# Side-chain substitutions in a minibinder against a bacterial universal stress protein

The target is a bacterial universal stress protein.

Target sequence: MIKIEKILFPTDFSACSKHALKYALDIAVERGAKLYILHVIPKINVPVGTGGLTFPVSKLYEDMENEAKKNIYRLVPKRFMEKIQVENIIIRGTPFQEINKAAQKYDIDLITIATHGRTGLSHAILGSTAERVVRTAPCPVLCVRYRER

Starting binder sequence: MESALEKFIKAVLENHDVEDAEVIFKNLVRYLNEEEIEEFVQTVITYYKENPGEDLDEVKKWLKDIIKESNLSGEELKELEEEIKNYQ

Co-folded model of the target and the binder:
């Protein structure tokens, strides 16, 4: 018997990701699993010679963190908050690395992830983050494709 | 001679996936004036011309989506979107 007690849901708050959330929520309710929602803020490497910028890079991080806190707080509908345990995680780093680290740290049984992020710039079947997670994750990965029906 | 903004934009493009770059750029454009947003657009288009592998039409659509997060007036935004359309 396959036990699914802990589900990791990485999100960039896109429509694709919000569609995938429906699957993560339904599985979590059905199995009585704890849902971990992860958002990774991209780490910015500031190049030498950018001292003439009109804004501090710390302001970009502050804005991204504040936006992520607002988005993640509103992500799960209230009706689910009474049915399942939800833990929200916001961290800076490289998305696929932090997803895999979280999967190990929390002993995750299933990762549920959208196939694509915010942009359709690439025509690949999987976005770069999803592709890397599938290749390197320490547990099964459910990839949810976005359909416009 | 490369401006500080141009250096920053190129570093983001060189060191991040498109998905991460989009997040950074959508926040960045909120701090840029009209001239700096024009420089942003030109820098990104030049980067992808020099590193072919992406469809220029898709890059243009991407840029139009990003600059919607800016503080440009509706008129300034429309003018810039038209300029983006005309890049070759």
């Amino acid at each position: 018997m396959i036990k699914i007690e802990k589900i990791l849901f990485p999100t960039d708050f896109s429509a694709c990701s919000k569609h995938a959330l429906k699957y993560a929520l339904d599985i979590a309710v059905e199995r009585g699993a704890k849902l971990y929602i992860l958002h990774v803020i991209p780490k910015i490497n500031v190049p030498v010679g950018t001292g003439g910028l009109t804004f501090p890079v710390s302001k970009l991080y502050e804005d991204m963190e504040n936006e992520a806190k607002k988005n993640i707080y509103r992500l799960v509908p209230k009706r689910f908050m009474e049915k399942i345990q939800v833990e929200n995680i916001i961290i800076r780093g490289t998305p696929f690395q932090e997803i895999n680290k979280a999967a190990q740290k929390y002993d995750i049984d299933l990762i549920t992830i959208a196939t694509h992020g915010r942009t359709g710039l690439s025509h690949a079947i999987l976005g770069s983050t999803a592709e890397r997670v599938v290749r390197t994750a320490p547990c099964p990965v459910l990839c949810v494709r976005y359909r416009e029906r | 001679m490369e401006s500080a903004l141009e250096k920053f934009i190129k570093a983001v493009l060189e060191n991040h996936d498109v998905e991460d770059a989009e997040v950074i750029f959508k926040n960045l454009v909120r701090y840029l004036n009209e001239e700096e947003i024009e420089e942003f657009v030109q820098t990104v288009i030049t980067y992808y011309k020099e590193n072919p592998g992406e469809d220029l039409d898709e890059v243009k659509k991407w840029l139009k989506d990003i600059i919607k997060e800016s503080n440009l007036s509706g008129e300034e935004l429309k003018e810039l979107e038209e300029e983006i359309k005309n890049y070759q």

All complexes described here are computed models, and the binding outcomes drawn from them are predictions rather than measurements.

## 1. N27F and W62Y

The first candidate combines N27F and W62Y. Binder N27, in helix 2, rests against target M64, and binder W62, in helix 4, against target L121. The predicted interaction gains strength over the starting design, making this candidate the incumbent.

Binder F27 spans target D63, M64 and E67, while Y62 keeps its predecessor's contact. Broader coverage of the target helix probably explains the gain, although neither substitution is tested alone.

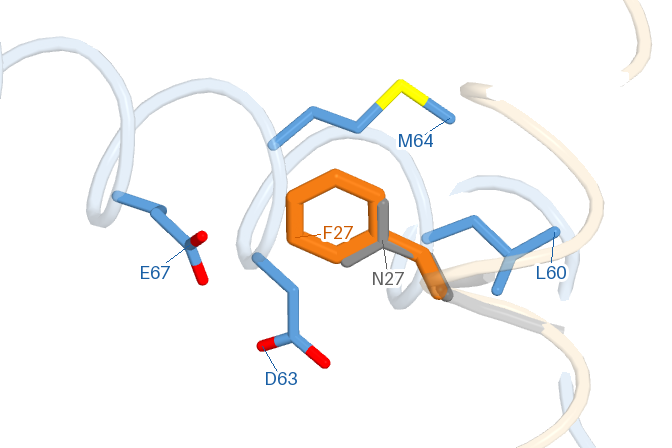
N27F beside target L60, D63, M64 and E67, with the old side chain gray, the new one orange and target residues blue. These views use one predicted model apiece and draw its polar contacts as dashes; the description keeps to bonds found in a majority of the models.

## 2. H16S and V23A

H16S shortens a loop residue that touches target I44 and N45 and hydrogen-bonds to the latter's backbone; V23A trims a side chain lying against target P42. The predicted outcome for target engagement is a large loss, and the incumbent stands.

The candidate cannot be placed reliably on the target. Shrinking both side chains plausibly removes too much contact surface.

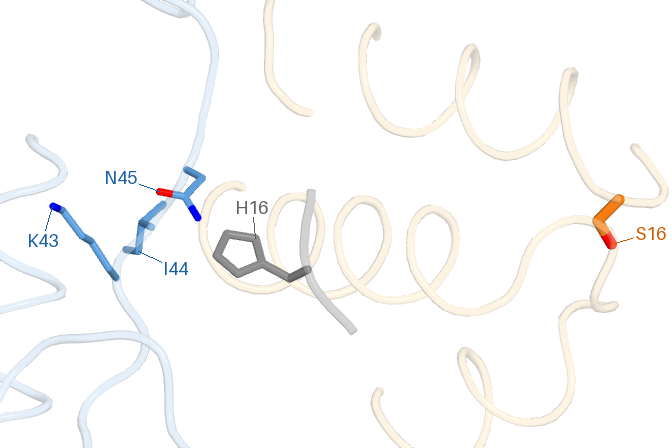
H16S, superimposed on the earlier design's pose, with target K43, I44 and N45.

## 3. A11Q and F27E

A11Q enlarges a helix 1 residue touching target V46, and F27E replaces the ring covering target D63, M64 and E67. The modelled effect is a probable, severe impairment, so neither is kept.

Binder Q11 meets target P47. Binder E27 still reaches target M64 but brings negative charge close to target D63. That repulsion and the missing ring are likely causes, though binder N15 also loses its hold on target N45.

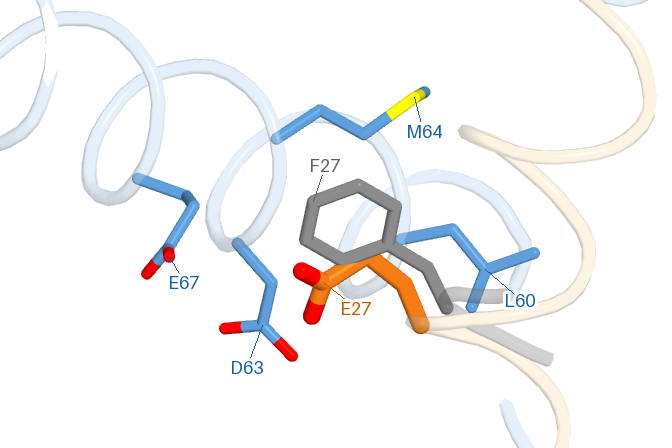
F27E with target L60, D63, M64 and E67.

## 4. F27D and E54Q

F27D removes the same ring from the target helix, while E54Q neutralizes a loop residue resting on target L121. The prediction classifies this candidate as strongly affinity-reducing, and it is discarded.

No dependable binding geometry emerges. The shared feature with candidate 3 suggests that an acid is a poor replacement for the ring beside target D63 and E67.

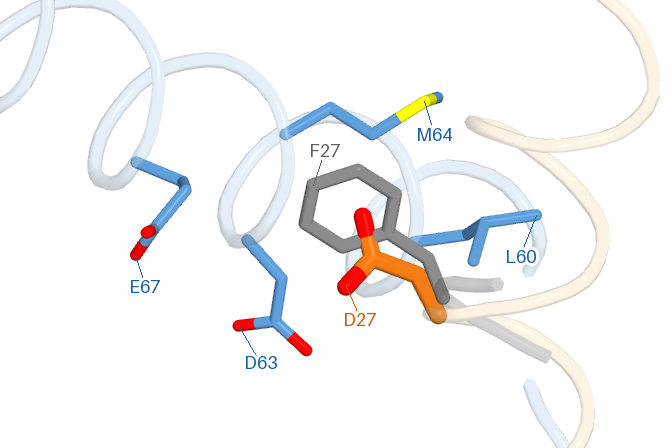
F27D with target L60, D63, M64 and E67.

## 5. E19K and F27Y

E19K reverses the charge of a residue hydrogen-bonded to target T129, and F27Y adds a hydroxyl to the ring over target M64. The binder is expected to bind much as before, leaving the incumbent unchanged.

Binder K19 only grazes target R118. Binder Y27 preserves the ring's packing and hydrogen-bonds to target E67. Either aromatic residue appears acceptable, although opposing effects could be cancelling.

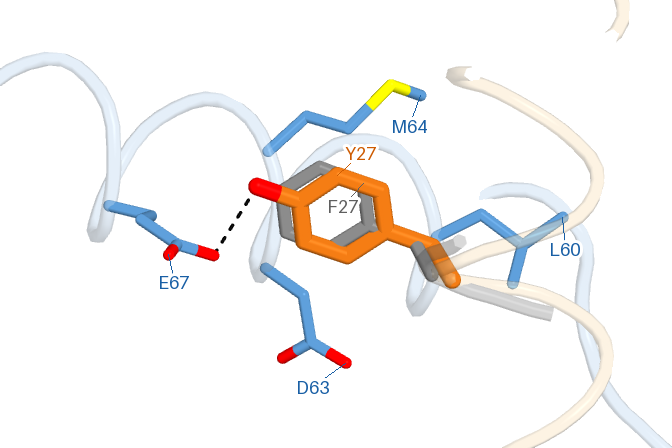
F27Y with target L60, D63, M64 and E67.

## 6. E54D and V59I

E54D shortens a side chain lying against target L121, and V59I enlarges one that scarcely reaches it. The computed call is that binding is flat, and neither is retained.

Both new residues merely brush that leucine, suggesting that these positions are peripheral enough to absorb conservative changes.

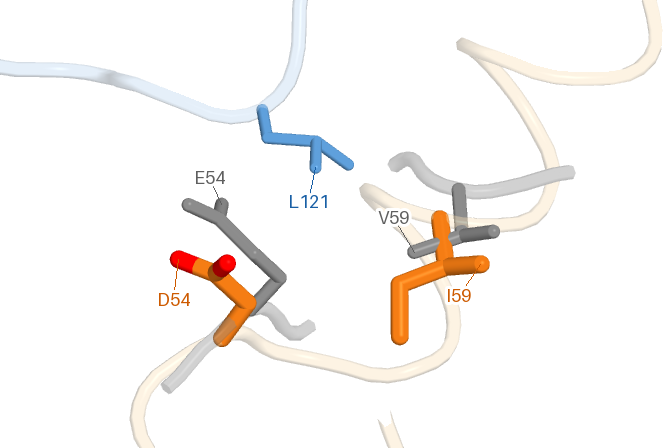
E54D and V59I with target L121.

## 7. A11G and V12T

A11G deletes a methyl group touching target V46, and V12T adds polarity where contact with that valine is marginal. The predicted interaction keeps roughly the strength of the incumbent, which remains.

Binder G11 skims target P47, and binder T12 has no persistent partner. Hydrogen bonds to the backbone of target N45 disappear while binder E36 gains one to target T54, perhaps in compensation.

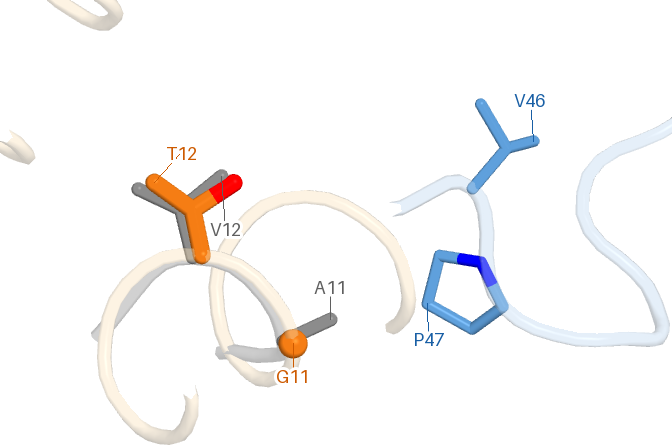
A11G and V12T with target V46 and P47.

## 8. I24F and E58Y

I24F and E58Y introduce rings where the binder contacts target I44 and M64, and target L121 and H123, respectively. The modelled outcome for engagement is a loss, and both are dropped.

Binder F24 additionally reaches target L60, but binder F8 leaves target I44, and binder Y58 makes no lasting contact. Extra bulk at either site may disturb the surrounding fit.

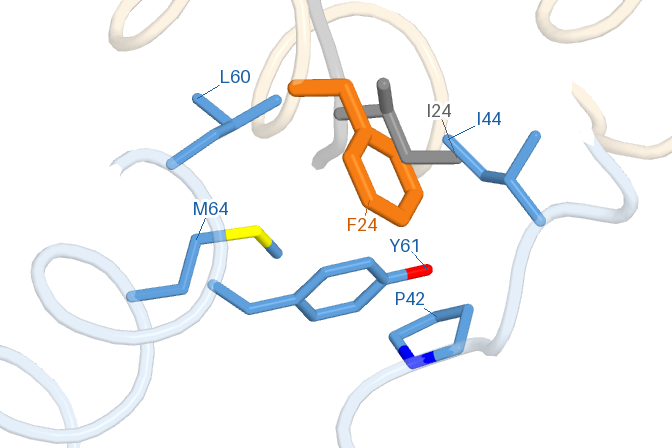
I24F with target P42, I44, L60, Y61 and M64.

## 9. D20G and E36K

D20G removes a side chain set against target P42 and P95; E36K reverses a charge in faint contact with target T54. The prediction is a probable, large impairment, so the incumbent stays.

The models settle on no credible arrangement. Glycine may both sacrifice packing and destabilize binder helix 2, but the lysine could also contribute.

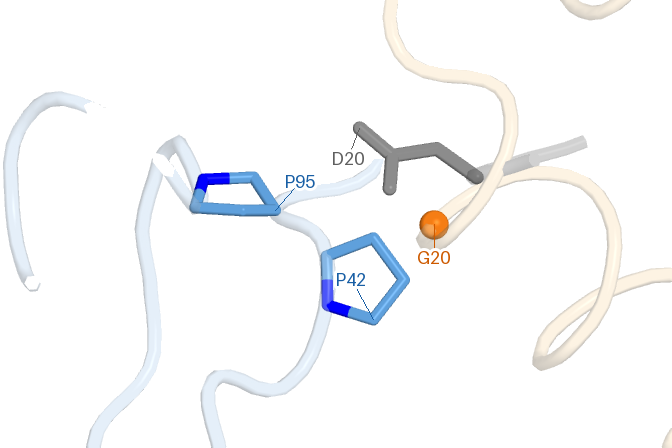
D20G, superimposed on the earlier design's pose, with target P42 and P95.

## 10. K26R and E58D

K26R alters a positive residue near the similarly charged target R118, and E58D shortens an acid touching target L121 and H123. The candidate is computationally classified as affinity-enhancing and becomes the incumbent.

Binder R26 lies against target R118 despite their like charges and forms a salt bridge with target E67. Binder D58 keeps the leucine contact. Meanwhile, binder E19 trades its hydrogen bond with target T129 for one to the backbone of target R118. Arginine's reach and flat, stackable end offer a plausible explanation, without excluding a contribution from E58D.

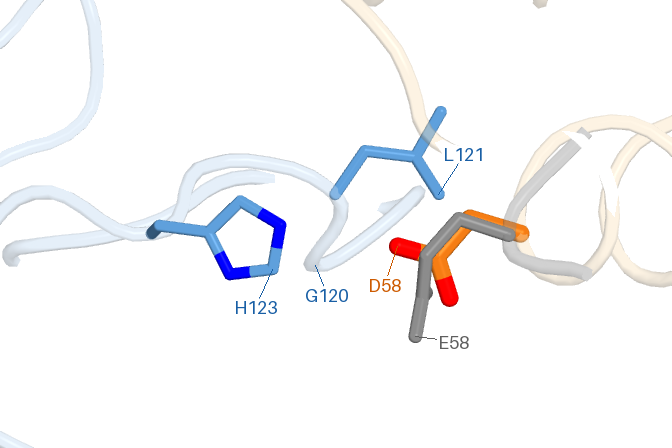
E58D with target G120, L121 and H123.

## 11. E36D and E54R

E36D and E54R change residues that lightly brush target T54 and L121, respectively. According to the models, the binder may well bind less avidly, and the pair is set aside.

Binder D36 remains marginal, R54 finds no stable partner, and binder V18 loses target L121. The substituted residues' own contacts do little to explain the decline.

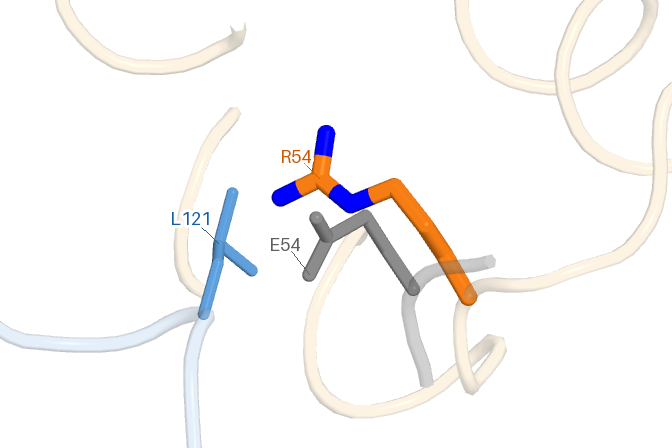
E54R with target L121.

## 12. Y31D and Y62W

Y31D removes a ring that contacts target F55, K59 and L60 and hydrogen-bonds to target D63. Y62W restores tryptophan where tyrosine touches target T119 and L121. Predicted binding is flat, so the incumbent keeps both tyrosines.

Binder D31 forms a salt bridge with target K59, albeit near the acidic target D63, and binder W62 hydrogen-bonds to target T119. New polar interactions may offset the lost packing.

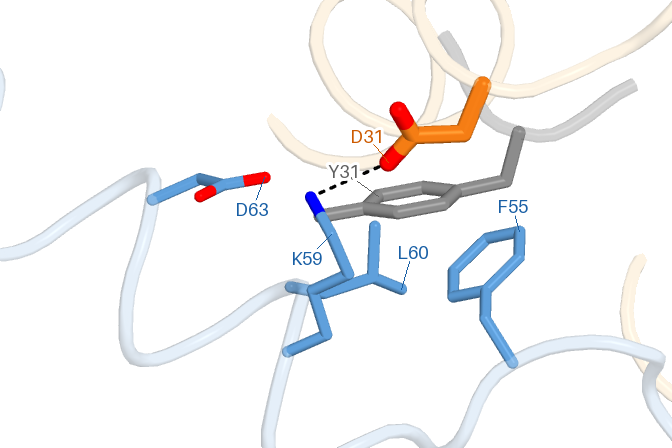
Y31D with target F55, K59, L60 and D63.

## 13. E19G and D20N

E19G strips a side chain that sits near target D12, touches target G117 and hydrogen-bonds to target R118 and T119. D20N neutralizes the acid against target P42 and P95. The predicted interaction loses strength against the incumbent, which is retained.

Binder N20 preserves both proline contacts, whereas G19 hardly reaches target T119. Lost hydrogen bonds and a more flexible helix are the likelier causes, although the substitutions are not separated.

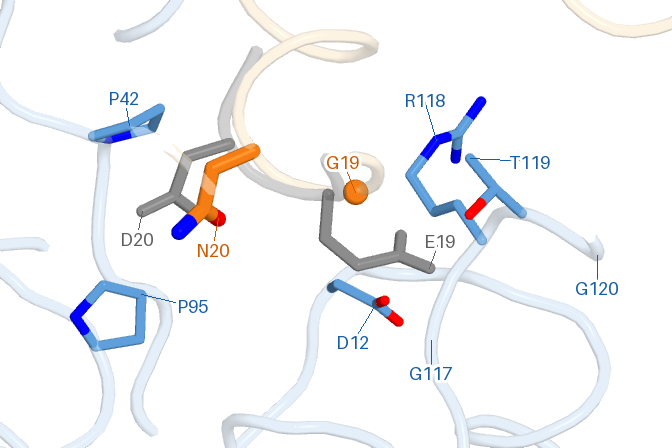
E19G and D20N with target D12, P42, P95 and G117 through G120.

## 14. E22T and F27R

E22T replaces an acid that touches target T119 and forms a salt bridge with target R118; F27R replaces the ring across target D63, M64 and E67. The computed outcome for engagement is a large loss, and neither is adopted.

Binder T22 keeps only the threonine contact. Binder R27 touches target D63 and M64 and pairs with target E67. This new salt bridge apparently cannot repay the combined loss of the old bridge and the ring.

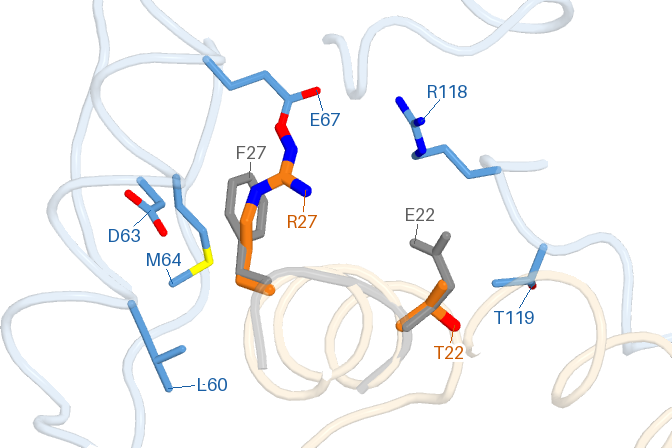
F27R and E22T with target L60, D63, M64, E67, R118 and T119.

## 15. A4S and V12M

A4S adds a hydroxyl against target G52, and V12M lengthens a residue just reaching target V46. The modelled effect is probably neutral, and the incumbent holds.

Binder S4 contacts target T50, G52 and L53, hydrogen-bonding to the glycine backbone, and binder M12 meets target I44. Binder F8 and A11 release target V46, so contacts seem to be exchanged without net benefit.

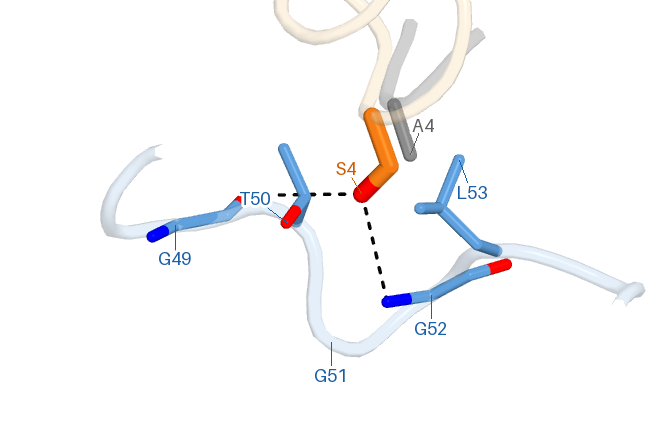
A4S with target G49 through L53.

## 16. V12Q and D20S

V12Q places an amide where valine grazes target V46, and D20S shrinks the residue against target P42 and P95. The prediction classifies the candidate as affinity-enhancing, and both substitutions are carried forward.

Binder Q12 rests against target N45 and hydrogen-bonds to its backbone, a bond that binder N15 gives up. Binder S20 retains target P42, and binder D17 gains a hydrogen bond to target T129. Glutamine's reach, a smaller neutral residue beside the proline, or both may account for the gain.

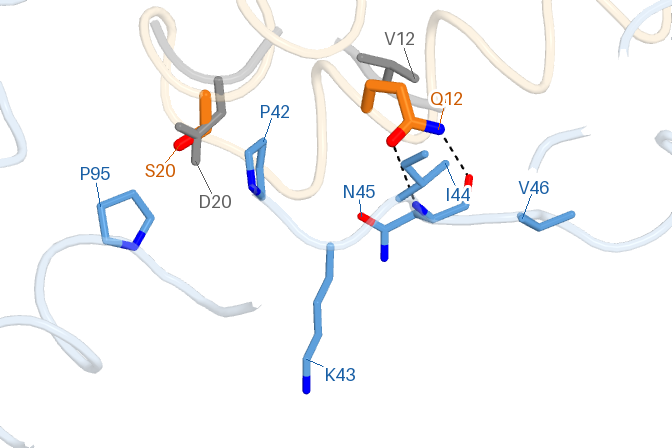
D20S and V12Q with target P42 through V46 and P95.

## The final design and the target's preferences

Candidate 16 is the best overall and is predicted to bind far better than the start, with a confidently modelled interface. It carries V12Q, D20S, K26R, N27F, E58D and W62Y.

Final binder sequence: MESALEKFIKAQLENHDVESAEVIFRFLVRYLNEEEIEEFVQTVITYYKENPGEDLDDVKKYLKDIIKESNLSGEELKELEEEIKNYQ

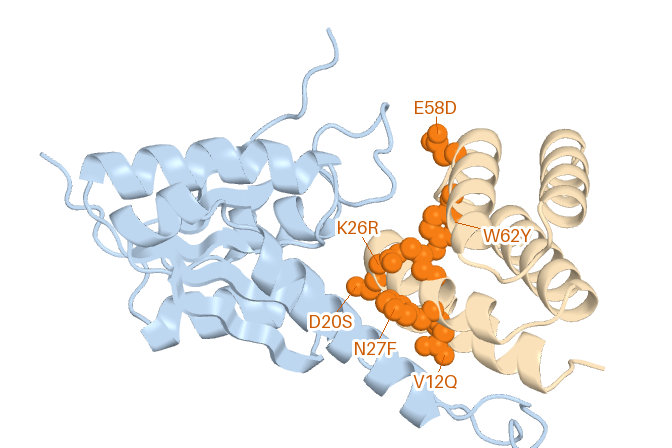
The final complex, with the target pale blue, the binder pale orange and side chains differing from the start as orange spheres.

The predictions favor an interface centred on binder helix 2, with an aromatic residue at position 27 covering target D63, M64 and E67. Aliphatic side chains at binder positions 23 and 24 suit the nonpolar patch around target P42, while binder F8, L28 and Y31 gather around target F55. The last of these appears replaceable when polar contacts compensate.

Toward the target's loops, the favored binder offers glutamine at 12 and histidine at 16 for target N45, and hydrogen-bonding acids at 17 and 19, although lysine at 19 is tolerated alongside F27Y. It places serine at 20, glutamate at 22 and arginine at 26 along helix 2, the latter two beside target R118, and aspartate at 58 beside target L121 and H123.

The predictions disfavor charge at binder position 27, glycine at 19 or 20, shrinking 16 and 23 together, adding rings at 24 and 58 together, and combining E36D with E54R. Because every candidate changes two residues, each single-position preference remains an inference.